# An antibody Fv against IscA: substitutions at the interface

The binder covered a surface of the actinomycete Fe-S cluster assembly iron-binding protein IscA made up of its N-terminal segment, a short helix, neighbouring strands and a glutamine-rich stretch near the C-terminus. All structures and binding effects described here were computed rather than measured.

Target sequence: MLVFTPTAIEVVRTITSAEGVPDGSGLRIAATTDGGQPGALEMSITPGPEEDDQVLAGEGTHVFLDPLAAVYLDDKILDAEVTDDGQVAFALGEQQQDQTPEAQA

Starting Fv: VH: EVQLVQSGAEVKKPGSSVKVSCKASGGDFKYAFISWVRQAPGQGLEWMGVIDVFFTPTNYAQKFQGRVTITADESTSTAYMELSSLRSEDTAVYYCARTDEESPYSFALHYWGQGTLVTVSS VL: NFMLTQPHSVSESPGKTVTISCTRSSGSIGSRYVQWYQQRPGSAPTTVIYDNTKRPSGVPDRFSGSIDSSSNSASLTISGLKTEDEADYYCQSYDPSNSEVVFGGGTKLTVL

This is the structural model for those sequences.
């Protein structure tokens, strides 16, 4: 299953509950195909899931995974950080990595 | 100090279902992963499944697919495991176990409940 | 899909050192973290090693974990063996390919 760090959960909650974002909005993660393999991931804020999305919902936080993204992400860790200029960056890691992300200078 | 306290022992008839509870205290339950592990008398540990408490997706061991349901209630900090269509070979001690919220990545079972004996007999 | 194989039993005298092996059947032992659990008779398991080498708070430093890529195995080493160390020991890893937690079969440690 896709693992979210606590930071990633709180970042998703913050960006999907911002003023002007419709209720029920979530982070949507979609994959492009390249010969049946995911080529790249796209992340966006959407007001709801697409018809075949996997829906992850908890305490005012929504994530929508298209079917290819759900398969690709099944062994990944989604992390997030807020950069020095206040921007959000998402990062993917393998579940075999260190148990606690290191702070980077 | 994370603690997991499970519901009491149960005696069940074949063909029935059992639902075991696991109440957590300490730590932050909402970021936890809760696994259920059973141990038949004189046997080793057998993993049944896991739930991500926050988003509630589950993974079940293939052996239990279709018979086990794992749920969590964040408002009461309680996880549940329900096993249906019970057979005598389901007689076992059932444990809940929890990851550390700072390191869920390895699915390490950092904290264990005391166990719940479920006896299935006619 | 992989299995973790442990010796059925090991024994050693108090004060000595024992090593319990955990061999992975396919894929690299180093690709996923390995945990070790102690279960005394009649008790719930407790964690003695997580993430290959780390000890939870309260676990004495005479317990250590290691990985050996050449034998494709993990090891739990207990030095200064005490009679209270007599227990069953399980290794555990996670197989993300089928989303399953994998336990070893367990090793009964007898302290003679």
């Amino acid at each position: 299953m896709l693992v979210f760090t606590p930071t990633a959960i709180e970042v998703v909650r913050t960006i999907t509950s911002a003023e002007g974002v419709p209720d029920g909005s979530g982070l949507r993660i979609a994959a492009t195909t390249d010969g049946g393999q995911p080529g790249a991931l796209e992340m966006s804020i959407t007001p709801g899931p697409e018809e075949d999305d996997q829906v992850l919902a908890g305490e005012g936080t929504h994530v929508f995974l298209d079917p290819l993204a759900a398969v690709y992400l099944d062994d990944k860790i989604l992390d997030a950080e807020v950069t020095d200029d206040g921007q959000v960056a998402f990062a993917l890691g393998e579940q075999q990595q260190d148990q606690t992300p290191e702070a980077q200078a | 100090e994370v603690q997991l306290v499970q519901s009491g022992a149960e005696v069940k008839k074949p063909g029935s279902s059992v639902k075991v509870s696991c109440k957590a205290s300490g730590g932050d339950f909402k970021y936890a992963f809760i696994s259920w592990v059973r141990q038949a008398p004189g046997q080793g540990l057998e993993w049944m499944g896991v739930i991500d408490v926050f988003f509630t997706p589950t993974n079940y061991a293939q052996k239990f697919q279709g018979r086990v349901t794992i749920t969590a209630d964040e408002s009461t900090s309680t996880a549940y495991m329900e096993l249906s269509s019970l057979r005598s070979e389901d007689t076992a001690v059932y444990y809940c176990a929890r990851t550390d919220e700072e390191s869920p990545y390895s699915f390490a079972l950092h904290y264990w409940g005391q166990g719940t004996l479920v006896t299935v007999s006619s | 899909n992989f299995m973790l194989t442990q010796p059925h039993s090991v024994s050693e005298s108090p004060g000595k050192t024992v090593t319990i092996s955990c061999t992975r059947s396919s894929g690299s032992i180093g690709s996923r973290y390995v945990q070790w659990y102690q279960q005394r008779p009649g008790s719930a398991p407790t964690t003695v090693i997580y993430d290959n080498t780390k000890r939870p708070s309260g676990v004495p430093d005479r317990f250590s974990g290691s990985i050996d890529s050449s034998s494709n195995s993990a090891s739990l080493t207990i030095s200064g063996l005490k009679t209270e160390d007599e227990a069953d020991y399980y290794c555990q890893s996670y197989d993300p390919s089928n989303s399953e937690v994998v336990f070893g079969g367990g090793t009964k440690l007898t302290v003679l």

Numbering runs sequentially along each chain, without an antibody numbering scheme. Each design was built from, and compared with, the best one so far, called the current lead.

## CDR-H2 and the light-chain edge

The first design carried heavy-chain p.Phe54Ile, and the prediction read as a large loss for binding. In CDR-H2, the phenylalanine had rested against target Ile9, Gly58, Glu59 and Thr61. The variant could not be placed reliably, but the result suggested that a smaller, branched hydrophobe was a poor substitute for the flat ring.

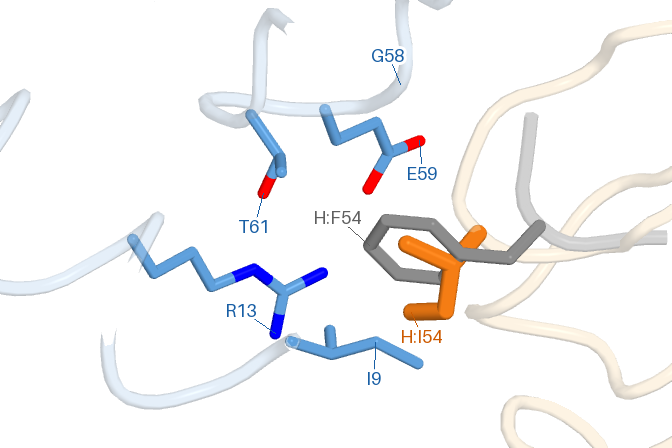
Heavy-chain p.Phe54Ile, with the old side chain gray, the new one orange, and target Ile9, Arg13, Gly58, Glu59 and Thr61 blue. These views use one predicted model apiece and draw its polar contacts as dashes; a bond that most other predictions lack is treated as absent in the text.

With light-chain p.Tyr33Arg in place, the binder was predicted to bind about as well, and the lead stayed. The CDR-L1 tyrosine had lain along target Gln96 to Asp98, hydrogen-bonding to Gln97 and Asp98. Arginine made a backbone hydrogen bond with target Gln96 and a salt bridge with Asp98, apparently an even trade.

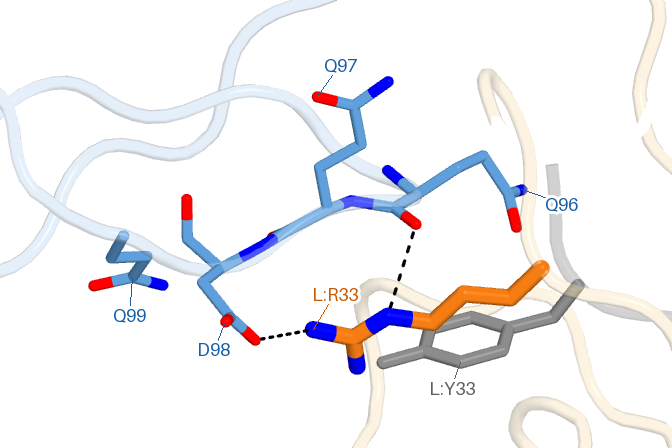
Light-chain p.Tyr33Arg beside target Gln96 to Gln99.

Incorporating heavy-chain p.Asp52Ala and p.Thr58Val sharply reduced predicted affinity. Both CDR-H2 residues had only grazed the target's N-terminus, and the variant had no dependable pose. Such light contacts did not explain the loss.

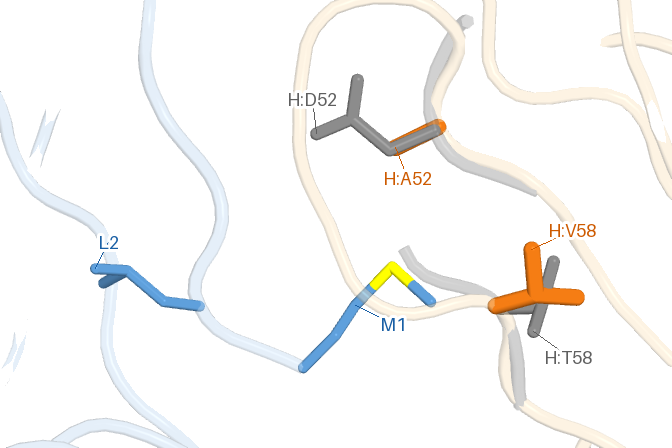
Heavy-chain p.Asp52Ala and p.Thr58Val, overlaid on the earlier pose, near target Met1 and Leu2.

The binder bearing heavy-chain p.Glu102Ser and light-chain p.Ser99Trp fell far short of the current lead in the prediction. The CDR-H3 glutamate had made no lasting contact, while the CDR-L3 serine had hydrogen-bonded to target Asp74. Tryptophan may have been too bulky, but the pose was uncertain and neither change was tested alone.

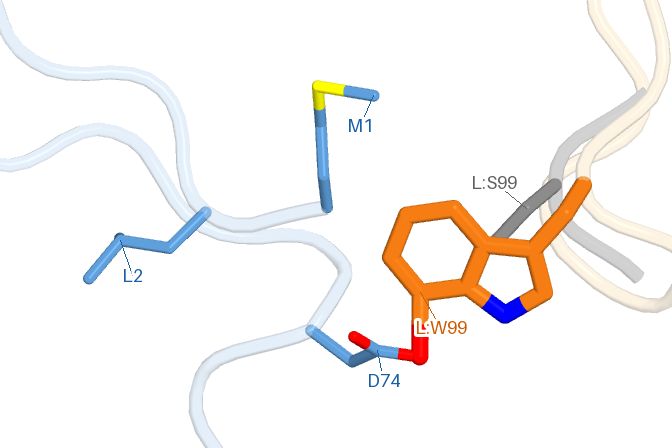
Light-chain p.Ser99Trp with target Met1, Leu2 and Asp74.

Predicted affinity for heavy-chain p.Phe55Gly was severely compromised. This CDR-H2 ring had nestled among target Phe4, Ile9, Leu56, Ala57, Thr61 and Val63. No reliable pose emerged, but glycine presumably left this largely hydrophobic patch uncovered and loosened the loop.

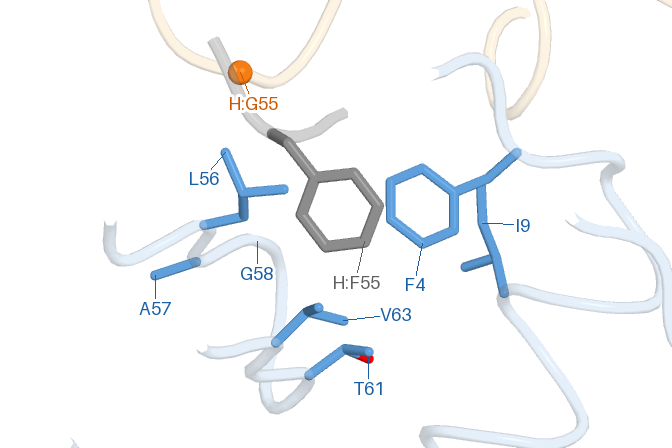
Heavy-chain p.Phe55Gly, overlaid on the earlier pose, among target Phe4, Ile9, Leu56 and Val63.

Light-chain p.Ser31Lys against the current lead was a predicted tie, so the starting Fv remained in front. The CDR-L1 serine had brushed target Gln96, and lysine formed a backbone-to-backbone hydrogen bond with Gln97. Possibly offsetting this, light-chain Tyr33 lost its packing against target Gln96 and its bond to the Asp98 backbone.

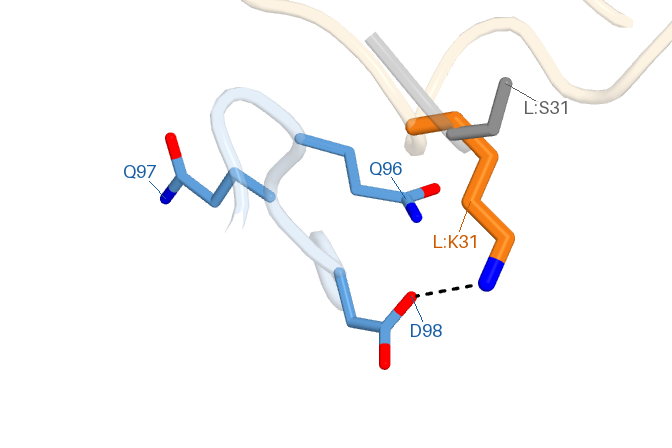
Light-chain p.Ser31Lys alongside target Gln96, Gln97 and Asp98.

## Around the target's two termini

Heavy-chain p.Asp52Gln with light-chain p.Pro96Val read as a predicted gain for binding, and this design became the lead. The longer, neutral glutamine reached target Phe4 and hydrogen-bonded to its backbone, while the CDR-L3 valine, like the proline, made only glancing contact near target Asp75. Heavy-chain Val50, Pro57 and Asn59 gained contacts with target Met1, although heavy-chain Lys30 lost its salt bridge to target Glu59 and light-chain Tyr33 lost some contacts. A closer hold on the N-terminus was a plausible cause, but the credit belonged to the pair.

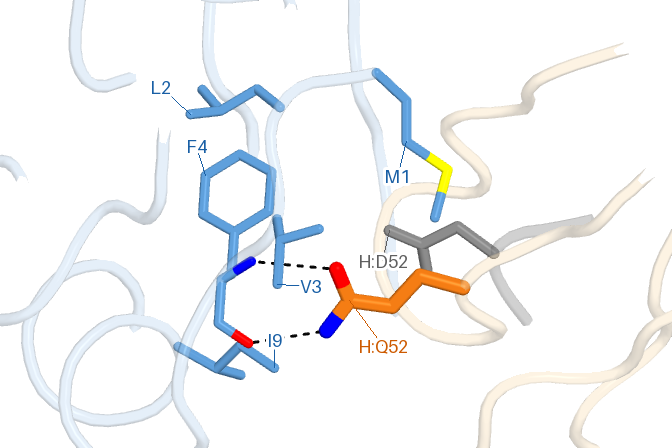
Heavy-chain p.Asp52Gln with target Met1 to Phe4 and Ile9.

With light-chain p.Ser31His in place, modelled binding was about the same, and the substitution was not kept. In this lead the serine already shared a backbone hydrogen bond with target Gln97, and histidine preserved it. A main-chain contact would be expected to tolerate different side chains.

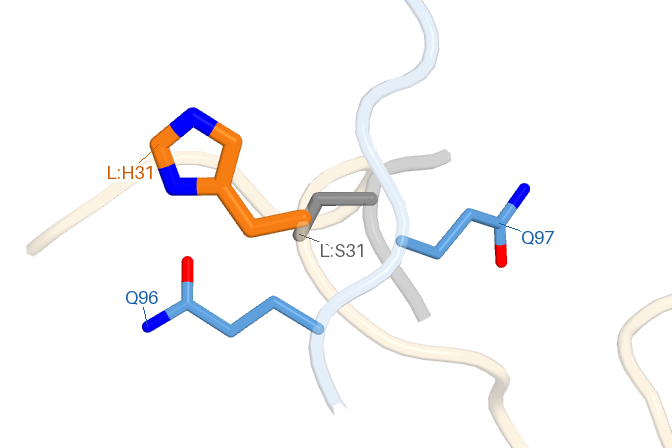
Light-chain p.Ser31His next to target Gln96 and Gln97.

Incorporating light-chain p.Ser99Gln boosted predicted affinity, and it was carried forward. The serine by then only skimmed target Asp74, whereas glutamine hydrogen-bonded to the backbone of target Met1. Its flexible amide probably supplied reach without the bulk of tryptophan.

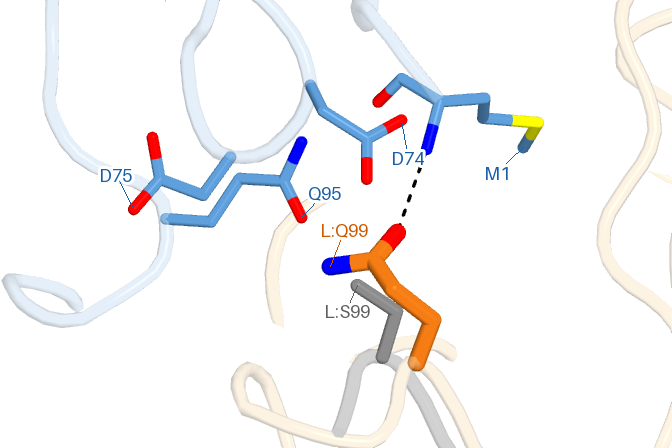
Light-chain p.Ser99Gln among target Met1, Asp74, Asp75 and Gln95.

## CDR-H1 and the target helix

The binder bearing heavy-chain p.Tyr31Asp was predicted to underperform the current lead by a wide margin. Tyrosine had covered target Pro6, Ile9 and Glu10 and hydrogen-bonded to Glu10. Aspartate held no stable contact, and heavy-chain Lys30 lost its salt bridge to that glutamate. Charge repulsion may have compounded the lost packing.

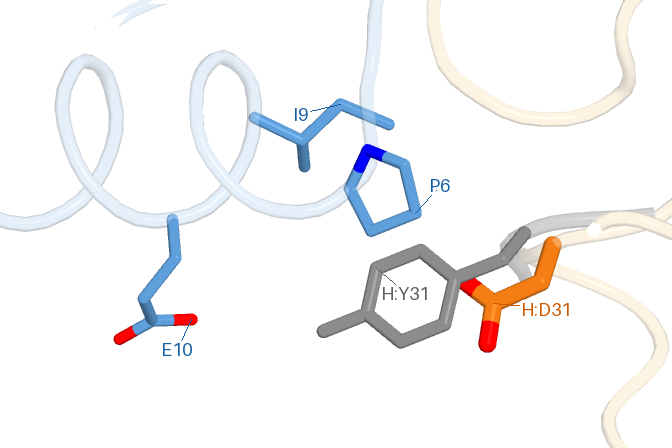
Heavy-chain p.Tyr31Asp facing target Pro6, Ile9 and Glu10.

For heavy-chain p.Tyr31Leu, computed affinity was heavily compromised. Of the tyrosine's partners, leucine retained only target Pro6. The heavy-chain Lys30 salt bridge disappeared again, and heavy-chain Phe54 lost touch with target Arg13. Because a neutral replacement also fared poorly, the tyrosine's ring, hydroxyl or both appeared to matter.

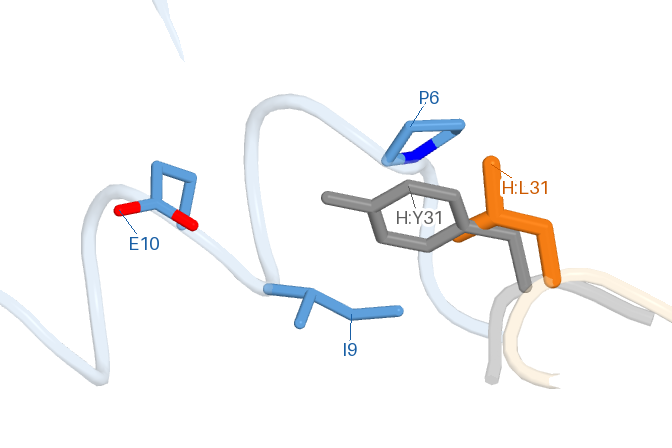
Heavy-chain p.Tyr31Leu facing target Pro6, Ile9 and Glu10.

## CDR-L3 and CDR-H3

In light-chain p.Tyr94Thr versus the current lead, the predicted advantage went to the lead. The CDR-L3 tyrosine had just reached target Gln95. Threonine made no persistent contact, though light-chain Gln99 picked up target Asp75 and Gln95. The ring may have supported the binder's own loops, since target contacts offered little explanation.

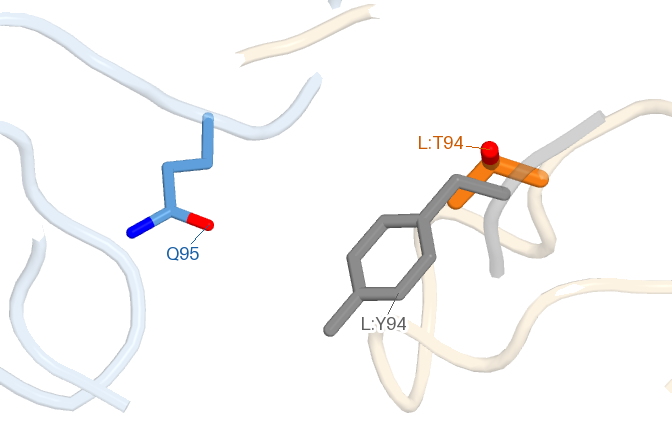
Light-chain p.Tyr94Thr near target Gln95.

Heavy-chain p.Ser106Gly amounted to a predicted loss for binding. Neither residue at this CDR-H3 position engaged the target steadily, and light-chain Gln99 even gained a hydrogen bond to target Asp74. The contacts left the result unexplained, with added loop flexibility one possibility.

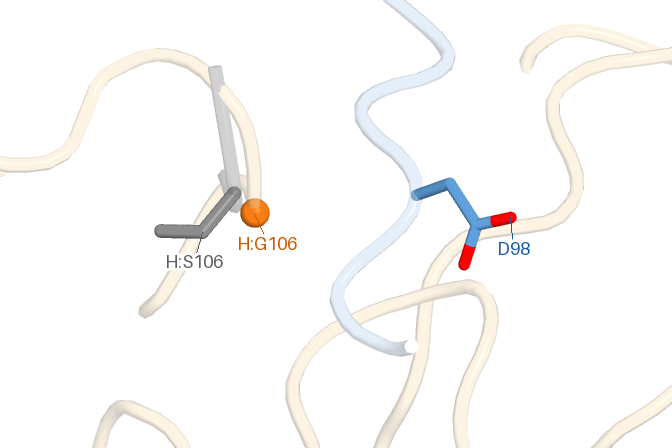
Heavy-chain p.Ser106Gly near target Asp98.

## CDR-H2 and the surrounding loops

With heavy-chain p.Pro57Thr in place, the binder was predicted to bind better and became the lead. Proline had pressed against target Met1, whereas threonine only grazed Met1 and Leu56. Heavy-chain Gln52 added a hydrogen bond to the target Leu2 backbone, and light-chain Val96 settled against target Asp75. Heavy-chain Phe55 and Phe107 gave up target Thr61 and Met1, respectively. The benefit seemed indirect, perhaps because removing proline's constraint let the loop adjust.

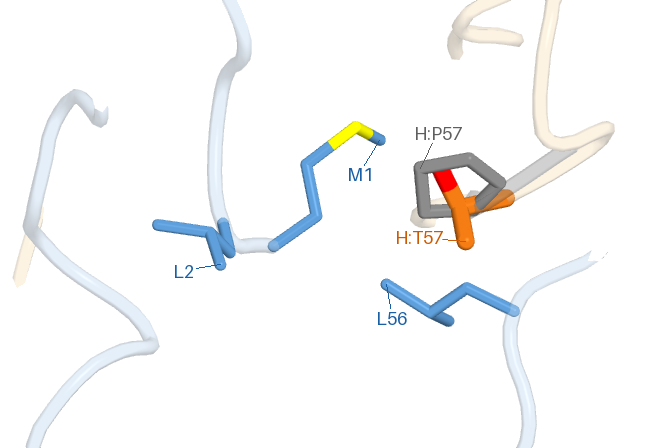
Heavy-chain p.Pro57Thr with target Met1, Leu2 and Leu56.

Incorporating heavy-chain p.Phe54Asn and p.Phe107Leu greatly reduced modelled affinity. Asparagine kept target Ile9 and hydrogen-bonded to Thr61, but lost the ring's contacts with Arg13, Gly58 and Glu59. In CDR-H3, leucine lost faint contacts with target Val3 and Gln95. Reduced packing was a likely cause, though the two effects could not be separated.

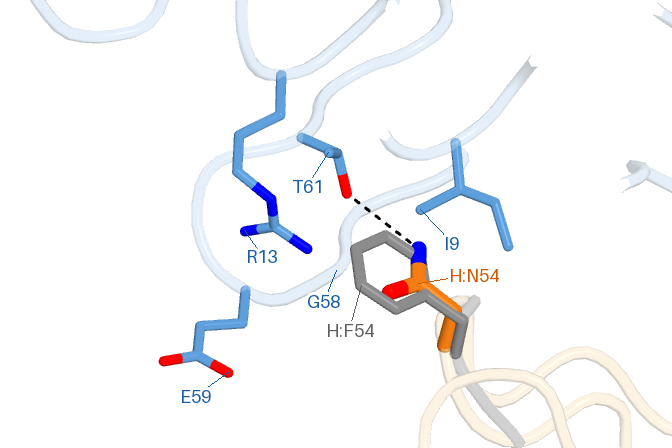
Heavy-chain p.Phe54Asn among target Ile9, Arg13, Gly58, Glu59 and Thr61.

The binder bearing heavy-chain p.Phe55Ile trailed far behind the current lead in the prediction. Isoleucine kept target Leu56, Ala57 and Val63 and added Thr61, but no longer reached Phe4. Heavy-chain Phe54 picked up target Phe4 while losing Gly58 and Glu59. Together with the glycine result, this suggested that the patch favored an aromatic ring's size and shape.

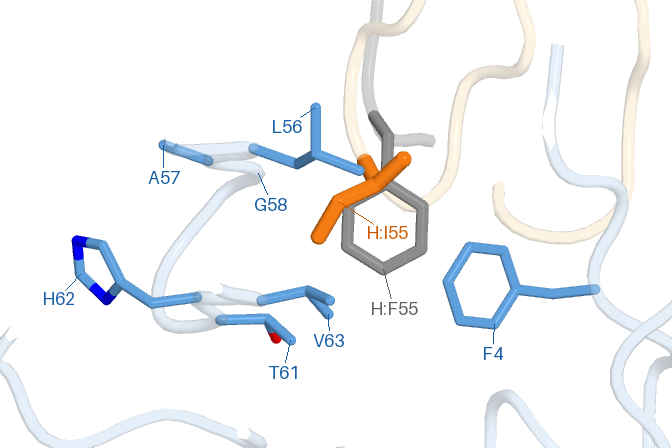
Heavy-chain p.Phe55Ile among target Phe4, Leu56, Ala57, Thr61 and Val63.

For heavy-chain p.Tyr31Phe with p.Phe54Asn, expected affinity was severely compromised. Phenylalanine preserved the packing on the target helix but could not hydrogen-bond to Glu10. Asparagine again exchanged broad packing for a bond to target Thr61. The pairing left the value of the tyrosine hydroxyl unresolved.

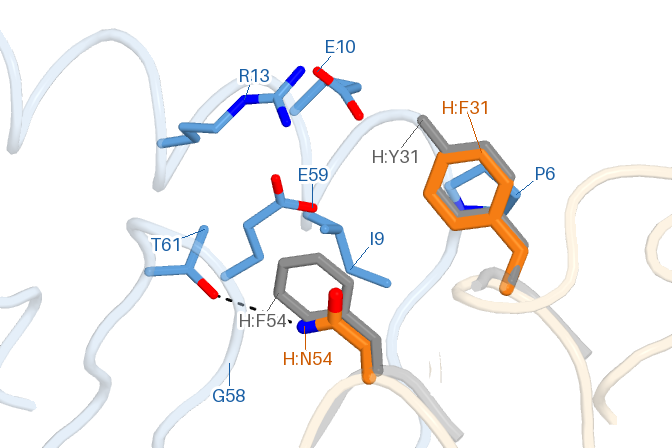
Heavy-chain p.Tyr31Phe and p.Phe54Asn with target Pro6, Ile9, Glu10, Arg13 and Thr61.

Heavy-chain p.Gln52Tyr plus light-chain p.Ser31Arg, set against the current lead, left a large predicted advantage with the lead. Tyrosine lay against target Met1 and Val3 and kept the bond to the Phe4 backbone, but lost the one to Leu2. Arginine, like serine, only brushed the target's tail. Heavy-chain Tyr31 and Phe55 also lost packing against target Glu10 and Val63, respectively. Earlier tolerance at light-chain position 31 made the new tyrosine the likelier cause, without proving it.

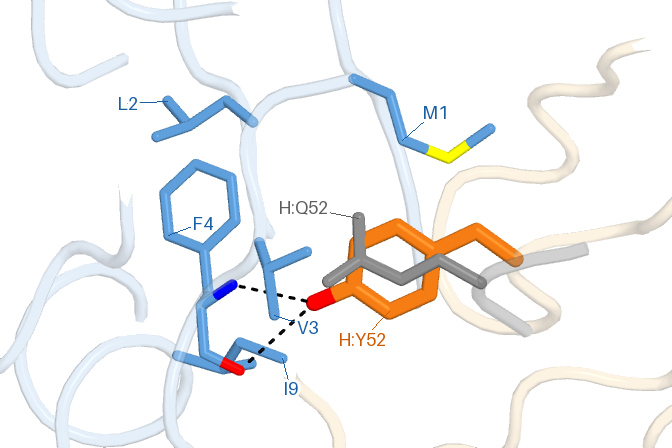
Heavy-chain p.Gln52Tyr with target Met1 to Phe4 and Ile9.

## The whole interface

The best design combined heavy-chain p.Asp52Gln and p.Pro57Thr with light-chain p.Pro96Val and p.Ser99Gln. It was predicted to bind far better than the starting Fv, and its interface was modelled with confidence.

Final Fv: VH: EVQLVQSGAEVKKPGSSVKVSCKASGGDFKYAFISWVRQAPGQGLEWMGVIQVFFTTTNYAQKFQGRVTITADESTSTAYMELSSLRSEDTAVYYCARTDEESPYSFALHYWGQGTLVTVSS VL: NFMLTQPHSVSESPGKTVTISCTRSSGSIGSRYVQWYQQRPGSAPTTVIYDNTKRPSGVPDRFSGSIDSSSNSASLTISGLKTEDEADYYCQSYDVSNQEVVFGGGTKLTVL

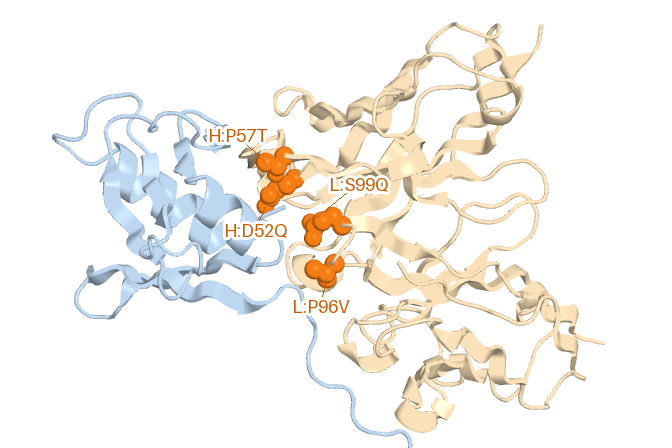
The final complex, with the target pale blue, the binder pale orange and side chains that differ from the start as orange spheres.

The predictions favored an aromatic core on the heavy chain: Tyr31 on the target helix, Phe54 between that helix and the target's Gly58 to Thr61 turn, and Phe55 against target Phe4, Leu56, Ala57 and Val63. Beside them, heavy-chain Lys30 paired with target Glu10. The favored designs also had glutamines at heavy-chain 52 and light-chain 99, bonding to the target's N-terminal backbone, and threonine in place of proline at heavy-chain 57. Light-chain 31 and 33, facing the polar tail, accepted the single substitutions tried without predicted benefit.

The predictions argued against smaller or non-aromatic residues in the core, even hydrophobic ones, and against trimming light-chain Tyr94 or heavy-chain Ser106 despite their scant target contact. More tentatively, since the evidence came from paired substitutions, they disfavored bulky aromatics at the two glutamine positions, where slender hydrogen-bonding side chains fared best.